Designing a minibinder against a Bacteroidota GAF domain protein

The target is a GAF domain-containing protein from a Bacteroidota bacterium, and the sequence shown may be just one domain. Its binding site consists mostly of loops that mix nonpolar and charged side chains.

Target sequence: MRRKKRKFSVCNMETSFTEILNSNQSREEKLRLAAEKIRQLKGYSWVGIYDVGDKEITNLAWAGRSEPVIHSFPKDKGLNGRAVMKKQSVIVNDIDKDEDYLLTFTNTQSEIVAPVFDASGRQIVATIDVESEMENAFANEDVIFLEDCARQISGLWSE

Starting minibinder, 65 residues: LRIFKPFRNYKPKNRQFRHVMESFSRLFEDDESEEAEEDAEGIVDALKEGGADAAADYLRDVLRQ

This is the structural model for those sequences.
Amino acid sequence: MRRKKRKFSVCNMETSFTEILNSNQSREEKLRLAAEKIRQLKGYSWVGIYDVGDKEITNLAWAGRSEPVIHSFPKDKGLNGRAVMKKQSVIVNDIDKDEDYLLTFTNTQSEIVAPVFDASGRQIVATIDVESEMENAFANEDVIFLEDCARQISGLWSE
Amino acid sequence: LRIFKPFRNYKPKNRQFRHVMESFSRLFEDDESEEAEEDAEGIVDALKEGGADAAADYLRDVLRQ
Repeated sequence: MRRKKRKFSVCNMETSFTEILNSNQSREEKLRLAAEKIRQLKGYSWVGIYDVGDKEITNLAWAGRSEPVIHSFPKDKGLNGRAVMKKQSVIVNDIDKDEDYLLTFTNTQSEIVAPVFDASGRQIVATIDVESEMENAFANEDVIFLEDCARQISGLWSE
Repeated sequence: LRIFKPFRNYKPKNRQFRHVMESFSRLFEDDESEEAEEDAEGIVDALKEGGADAAADYLRDVLRQ
């Protein structure tokens, strides 16, 4: 960073997960702290982090009002499943018009999901799920931010 | 999308309940048991008593089994 004097960089200094990842906390607590940090950094209403297993996607952590209504579901279902199958981030700006939405909250109107790839970059091991009660809450800037978060926390799936 | 019997006679003008109903249907689309129909009835009953959030809580309880 050619302009980094007193700080890492304007964008990256606030999105570092290094302190969380290097802490003495359990993996579960690191995931909870990561979800809360993601939520706070962008002022998101709700953030979930899900494990992508062989057959099911399962919530590991969340930050916001409450736990999701549907804790675990088949790997090909929901917007999390869509992100896994497409191997790319998904934005749905109007949940009312989406055919795949699985309930997280009754008042969700928009959702963005970013996949977390393993170290090889070939296999999706998790998803970061962000939901809002506002329509059109997410744009390309959120994709960029969440994919960066995903890269930073991916080591939690290497053991 | 499969329509369970308890949902057929309900016209969901409430978008929040529609999402509960559709999520149940998506999760249980291949389940033809009487238990699934009974769970769908419980969701409708919960809606009538406490609204969409009560129906969502009922769905959560169904999934915990």

Binder helix 2 lies along the target's D96, L102 and L103, while helix 4 meets V69, I70 and T106. All structures and outcomes here are computational predictions, and none has been measured. Each round applies replacements to the template, meaning the best design so far. Residues named with numbers above 65 are the target's, and the rest are the binder's.

Round 1. What does R26Q do in helix 2? Result: It scores above the starting design and becomes the template. Arginine hydrogen-bonds with the target's K77, E99 and Y101 and rests against E99, D100 and L102. The shorter, neutral glutamine keeps only the Y101 backbone bond and the L102 contact, and binder S23 loses its packing against L102. These thinner contacts do not explain the gain.

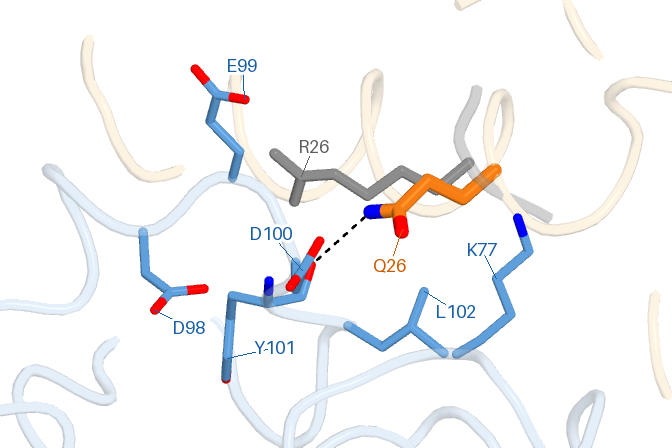
R26Q near target K77 and D98 to L102, with the old side chain gray, the new one orange and target residues blue. Dashes in these pictures mark polar contacts in a single prediction; the text counts only contacts that most of the models share.

Round 2. How does Q16F+L27M+A52L fare? Result: It scores far below the template. Binder Q16 and A52 originally touch the target's T106, and L27 sits against I70 and L102. The variant cannot be placed reliably. Larger side chains may crowd T106, but no replacement is tested alone.

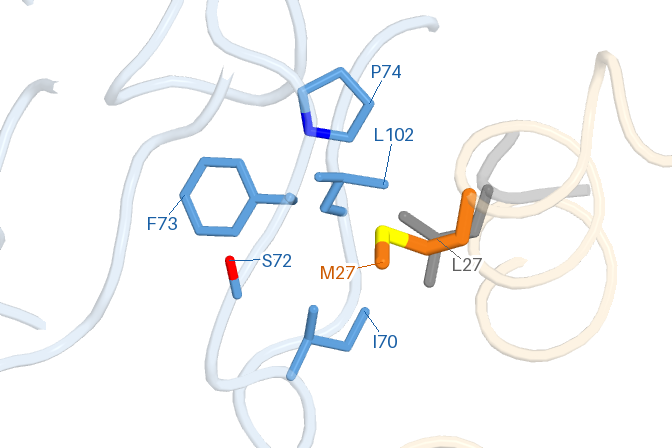
L27M beside target I70, F73 and L102.

Round 3. What follows from L27A+D53H+L59M? Result: The design lands far below the template, with no dependable binding geometry. Both binder leucines had covered the target's I70, and D53 had hydrogen-bonded to T106. Alanine may leave nonpolar surface uncovered, or histidine may spoil the bond.

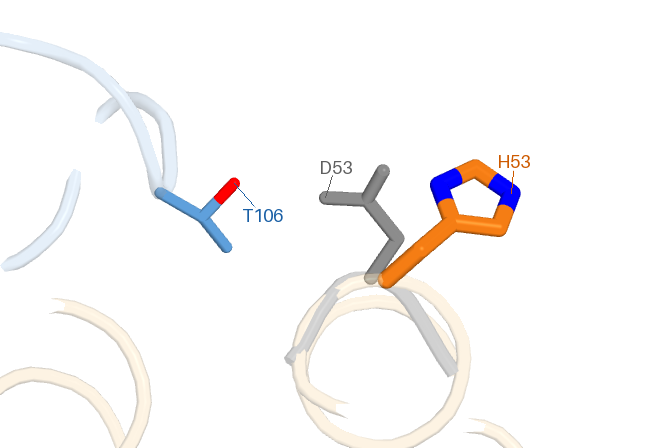
D53H near target T106, with the variant laid onto the earlier design's pose.

Round 4. What about S23A+A52M+R60P? Result: This scores far below the template, and its placement is uncertain. Alanine lacks the hydroxyl that bonds to the target's L103 backbone, methionine adds bulk where A52 meets T106, and proline replaces an arginine lying against V69. Proline also tends to break helices, so any of the three could contribute.

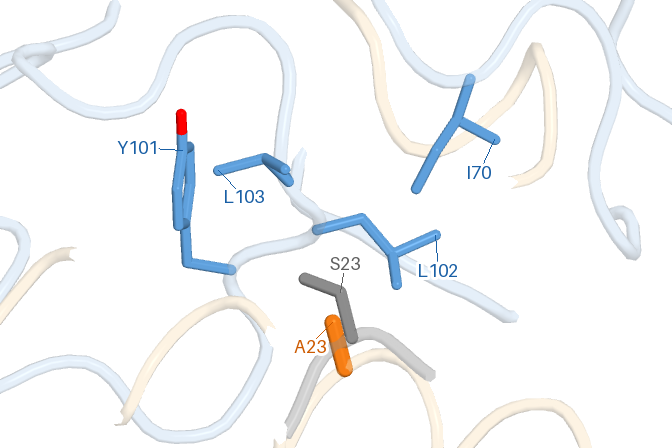
S23A near target L102 and L103, superimposed on the earlier design's pose.

Round 5. Where does R15Y+R18H+A56L rank? Result: Far below the template. Both binder arginines form salt bridges with the target's D96, and A56 touches V69. The variant has no trustworthy fit, perhaps because it withdraws positive charge from D96 or crowds V69.

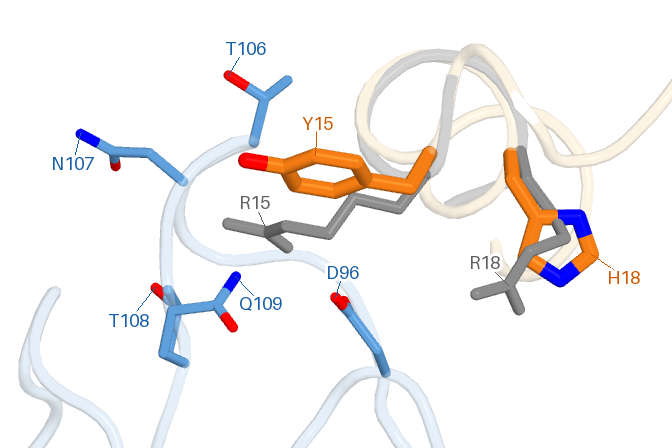
R15Y+R18H near target D96 and T106 to Q109.

Round 6. What does L63F do in helix 4? Result: Alone, it scores far below the template. Leucine nestles against the target's I70, whereas phenylalanine only grazes S72. Binder R18 also loses its bond to the D96 backbone, and H19 its contact with Y101. The rigid ring probably fits poorly and shifts the wider interface.

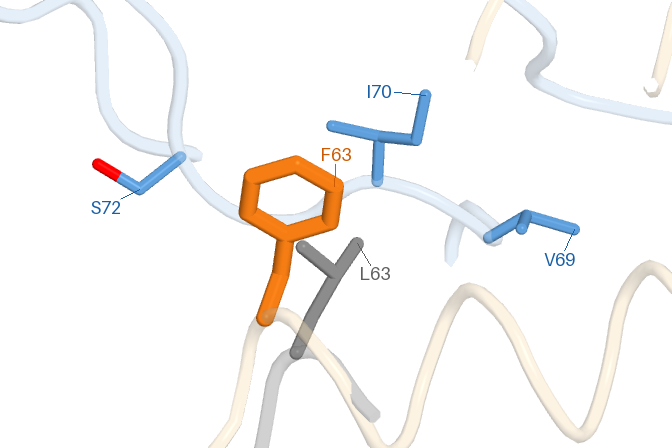
L63F beside target V69, I70 and S72.

Round 7. How does Q26R+L63A+R64N fare? Result: It scores above the template and takes its place. Binder N64 trades a salt bridge with the target's E67 for hydrogen bonds to the V69 and H71 backbone and contact with H71. A short amide is well suited to exposed loop backbone. A63 still reaches I70, while R26 bonds with K77 and the backbone of D98, E99 and Y101. Binder S23 gains packing against L102 and L103, though a few contacts elsewhere lapse. Since glutamine outscores arginine in round 1, the gain plausibly comes from positions 63 and 64, but neither is isolated.

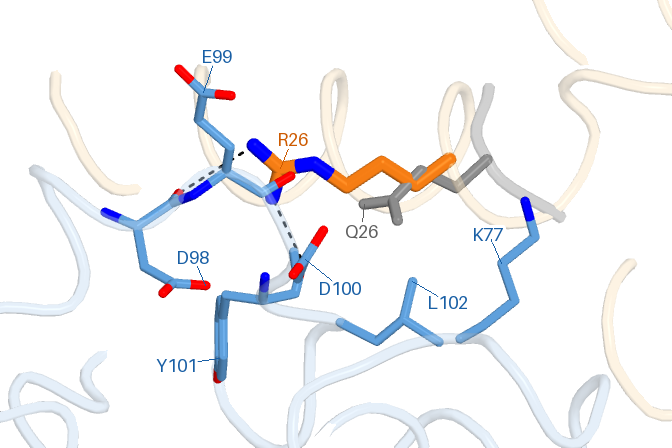
Q26R beside target K77 and D98 to L102.

Round 8. What happens with R18F+V20E+S23I? Result: The score falls far below the template's, and no reliable complex emerges. The replacements remove the charge paired with the target's D96, put an acid where valine meets nonpolar L103, and delete the hydroxyl bonded to the L103 backbone. Each is a plausible cost.

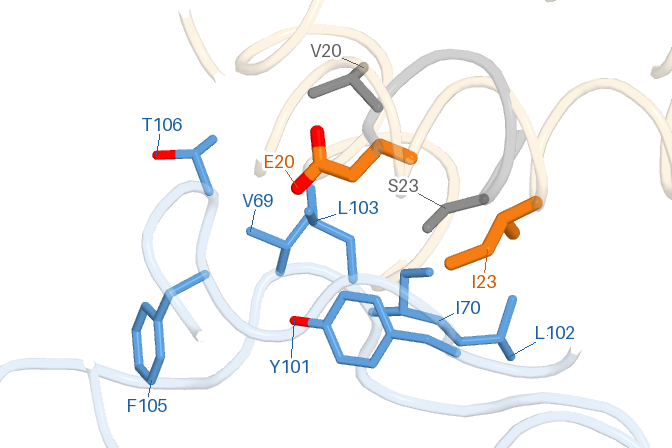
S23I+V20E near target L102, L103 and T106, laid onto the earlier design's pose.

Round 9. What does K5R do in helix 1? Result: It scores about level with the template and is not kept. Neither side chain makes lasting contact with the target and both are positive, which probably explains the tie.

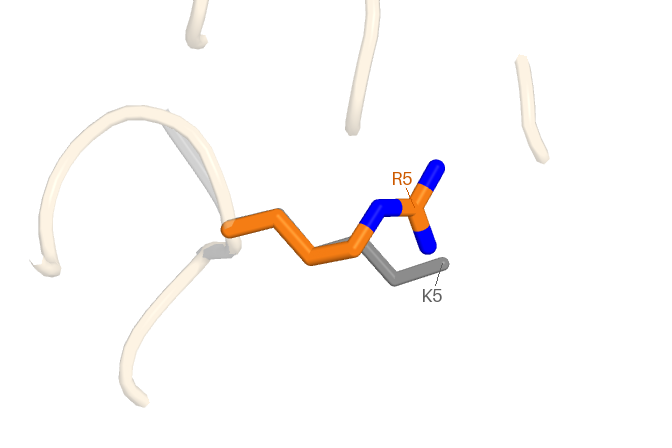
K5R, with no target residue near enough to draw.

Round 10. And R60V, in helix 4? Result: This single replacement scores far below the template. Arginine forms a salt bridge with the target's E67, bonds to the P68 backbone and lies against V69. With valine, the binder has no well-defined position. A short nonpolar side chain can supply neither polar link, and valine is also less suited to a helix, so both effects may matter.

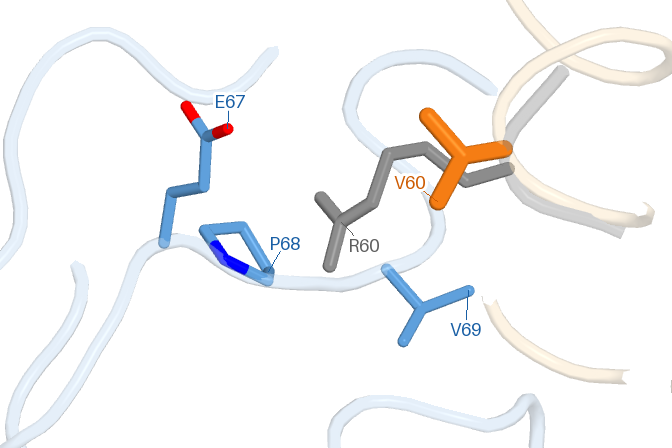
R60V beside target E67, P68 and V69.

Round 11. Where does V20Q+L27I+A63F rank? Result: It scores far below the template, and its docking is unresolved. Beforehand, V20 meets the target's L103, L27 meets I70 and F73, and A63 meets I70. Round 6 makes F63 a suspect, although added polarity at 20 or altered branching at 27 could also hurt.

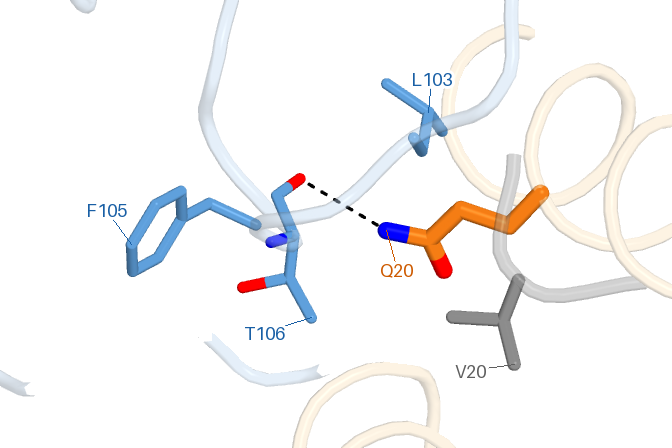
V20Q near target L103, F105 and T106.

Round 12. What follows from E22L+L47A+N64R? Result: The score is about even, and the template stays. Binder positions 22 and 47 have no persistent target contact before or after. R64 exchanges the bonds to the target's V69 and H71 for the E67 salt bridge. Binder H19 gains contact with Y101, while R18, A52 and A63 lose contacts. The tie suggests that N64 is not indispensable.

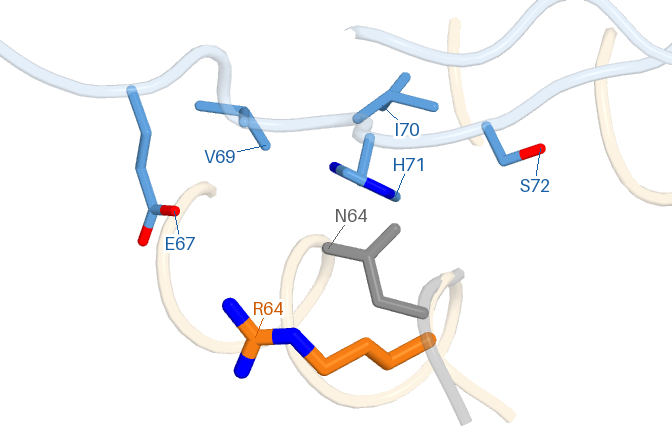
N64R near target E67, V69 and H71.

Round 13. How does H19N+L27Q+E29S fare? Result: It comes in far below the template, without a credible bound arrangement. Binder H19 had rested on the target's I95 and bonded to D96, L27 had covered I70 and F73, and E29 had paired with K77. Losing the ring, the nonpolar cover or the charge could each be responsible.

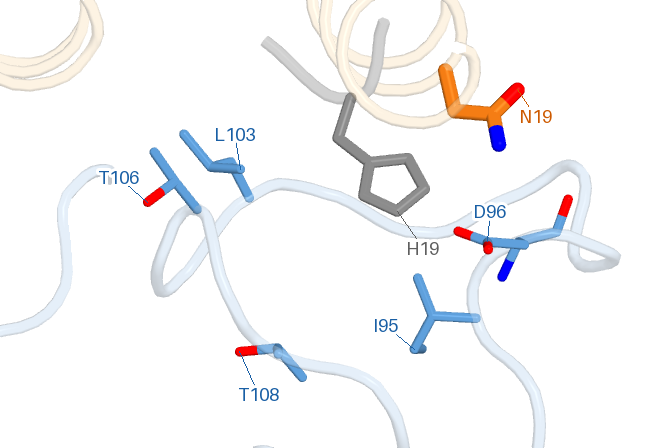
H19N near target I95 and D96, superimposed on the earlier design's pose.

Round 14. What about R15T+Q16L+A52E? Result: This scores far below the template, and its contacts cannot be assigned. Threonine cannot keep arginine's salt bridge with the target's D96. The other replacements alter two residues touching T106, where a large, charged glutamate may fit poorly.

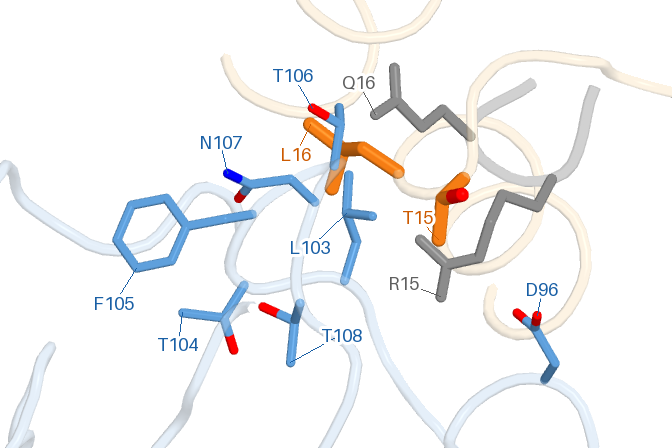
R15T+Q16L near target D96, T106 and T108, laid onto the earlier design's pose.

Round 15. What happens with R15H+S23W+A56Y? Result: The design scores far below the template and finds no convincing fit. In the template, R15 pairs with the target's D96, S23 tucks against L102 and L103, and A56 skims V69, L103 and T106. Large rings at the two small positions may hold the helices off the target.

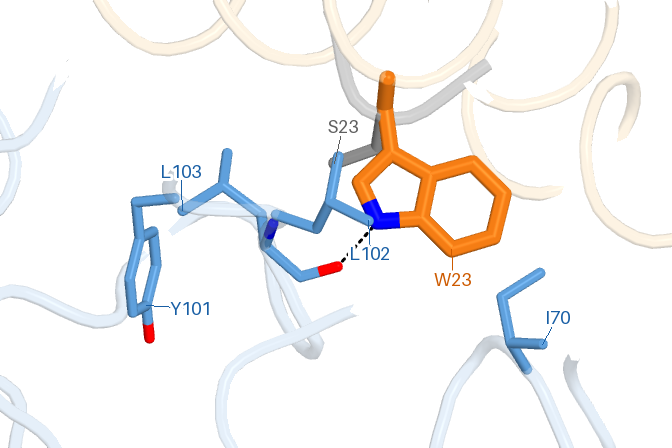
S23W beside target I70, Y101, L102 and L103.

Round 16. Where does K5R+R15N+F17E rank? Result: It scores above the template, and all three replacements are carried forward. N15 still touches the target's D96 but uses a hydrogen bond instead of a salt bridge, and it gives up T108 and Q109. Binder R18 switches from its D96 salt bridge to that residue's backbone, and R26 loses its bond to D98. Positions 5 and 17 make no sustained target contact either way. K5R alone is neutral, which points toward R15N or F17E without separating them.

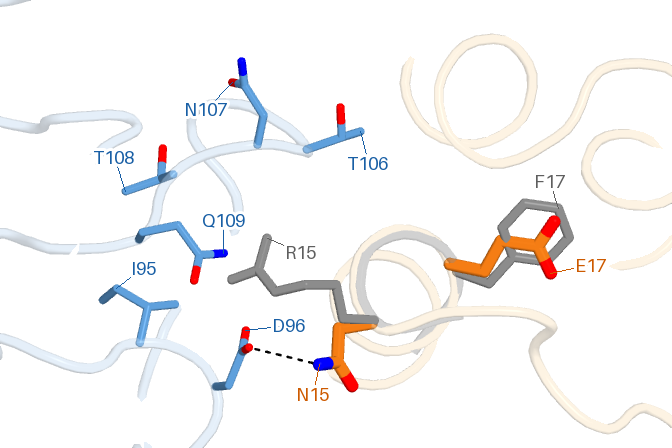
R15N+F17E, shown with target I95, D96 and T106 to Q109.

Round 17. What follows from N9R+Y58F+N64R? Result: It scores below the template and is set aside. Binder positions 9 and 58 have no stable target contact in either form. R64 pairs with the target's E67 and touches H71, but the backbone bonds disappear, as does A63's contact with I70. A similar exchange ties in round 12, so the other replacements or the changed template may contribute.

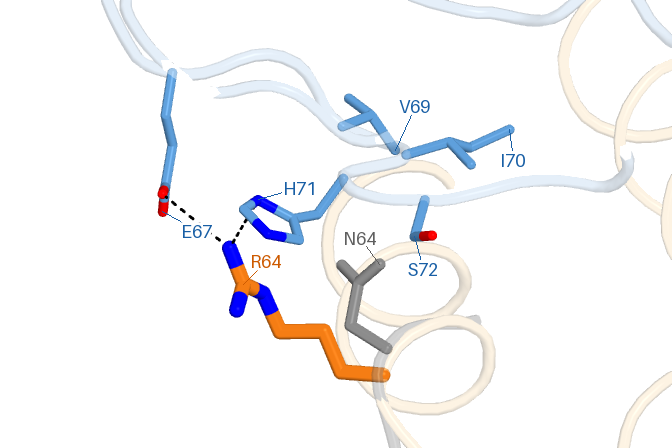
N64R beside target E67 and V69 to S72.

The best design is the one from round 16, which scores far above the start and has a confidently predicted interface. Its net replacements are K5R+R15N+F17E+L63A+R64N.

Final sequence: LRIFRPFRNYKPKNNQERHVMESFSRLFEDDESEEAEEDAEGIVDALKEGGADAAADYLRDVANQ

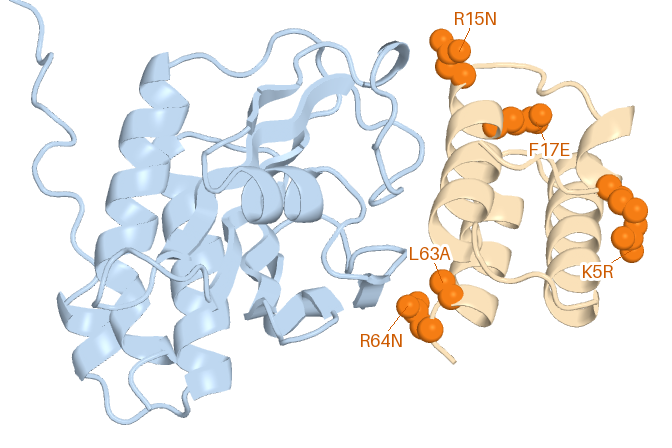
The whole final complex, with the target pale blue, the binder pale orange and side chains that differ from the start as orange spheres.

What does this target want from a binder? The predictions favor a nonpolar center, with binder V20, L27, L59 and A63 covering the target's V69, I70, F73 and L103, and a small S23 bonding to the L103 backbone. The clearest single-position evidence supports arginine at 60, reaching the target's E67 and P68, and an aliphatic side chain rather than phenylalanine at 63.

Around that center, they favor polar partners: binder N15, R18 and H19 at the target's D96, Q16 and D53 at T106, E29 at K77, and N64 along the V69 and H71 backbone. These preferences rest on combined replacements and are less certain. Position 26 accepts glutamine or arginine, and extra salt bridges do not reliably improve predicted binding.

The predictions argue against valine at 60 and phenylalanine at 63. More tentatively, they also disfavor proline in helix 4, bulky residues at 23, 52 and 56, and polar residues at 20 and 27.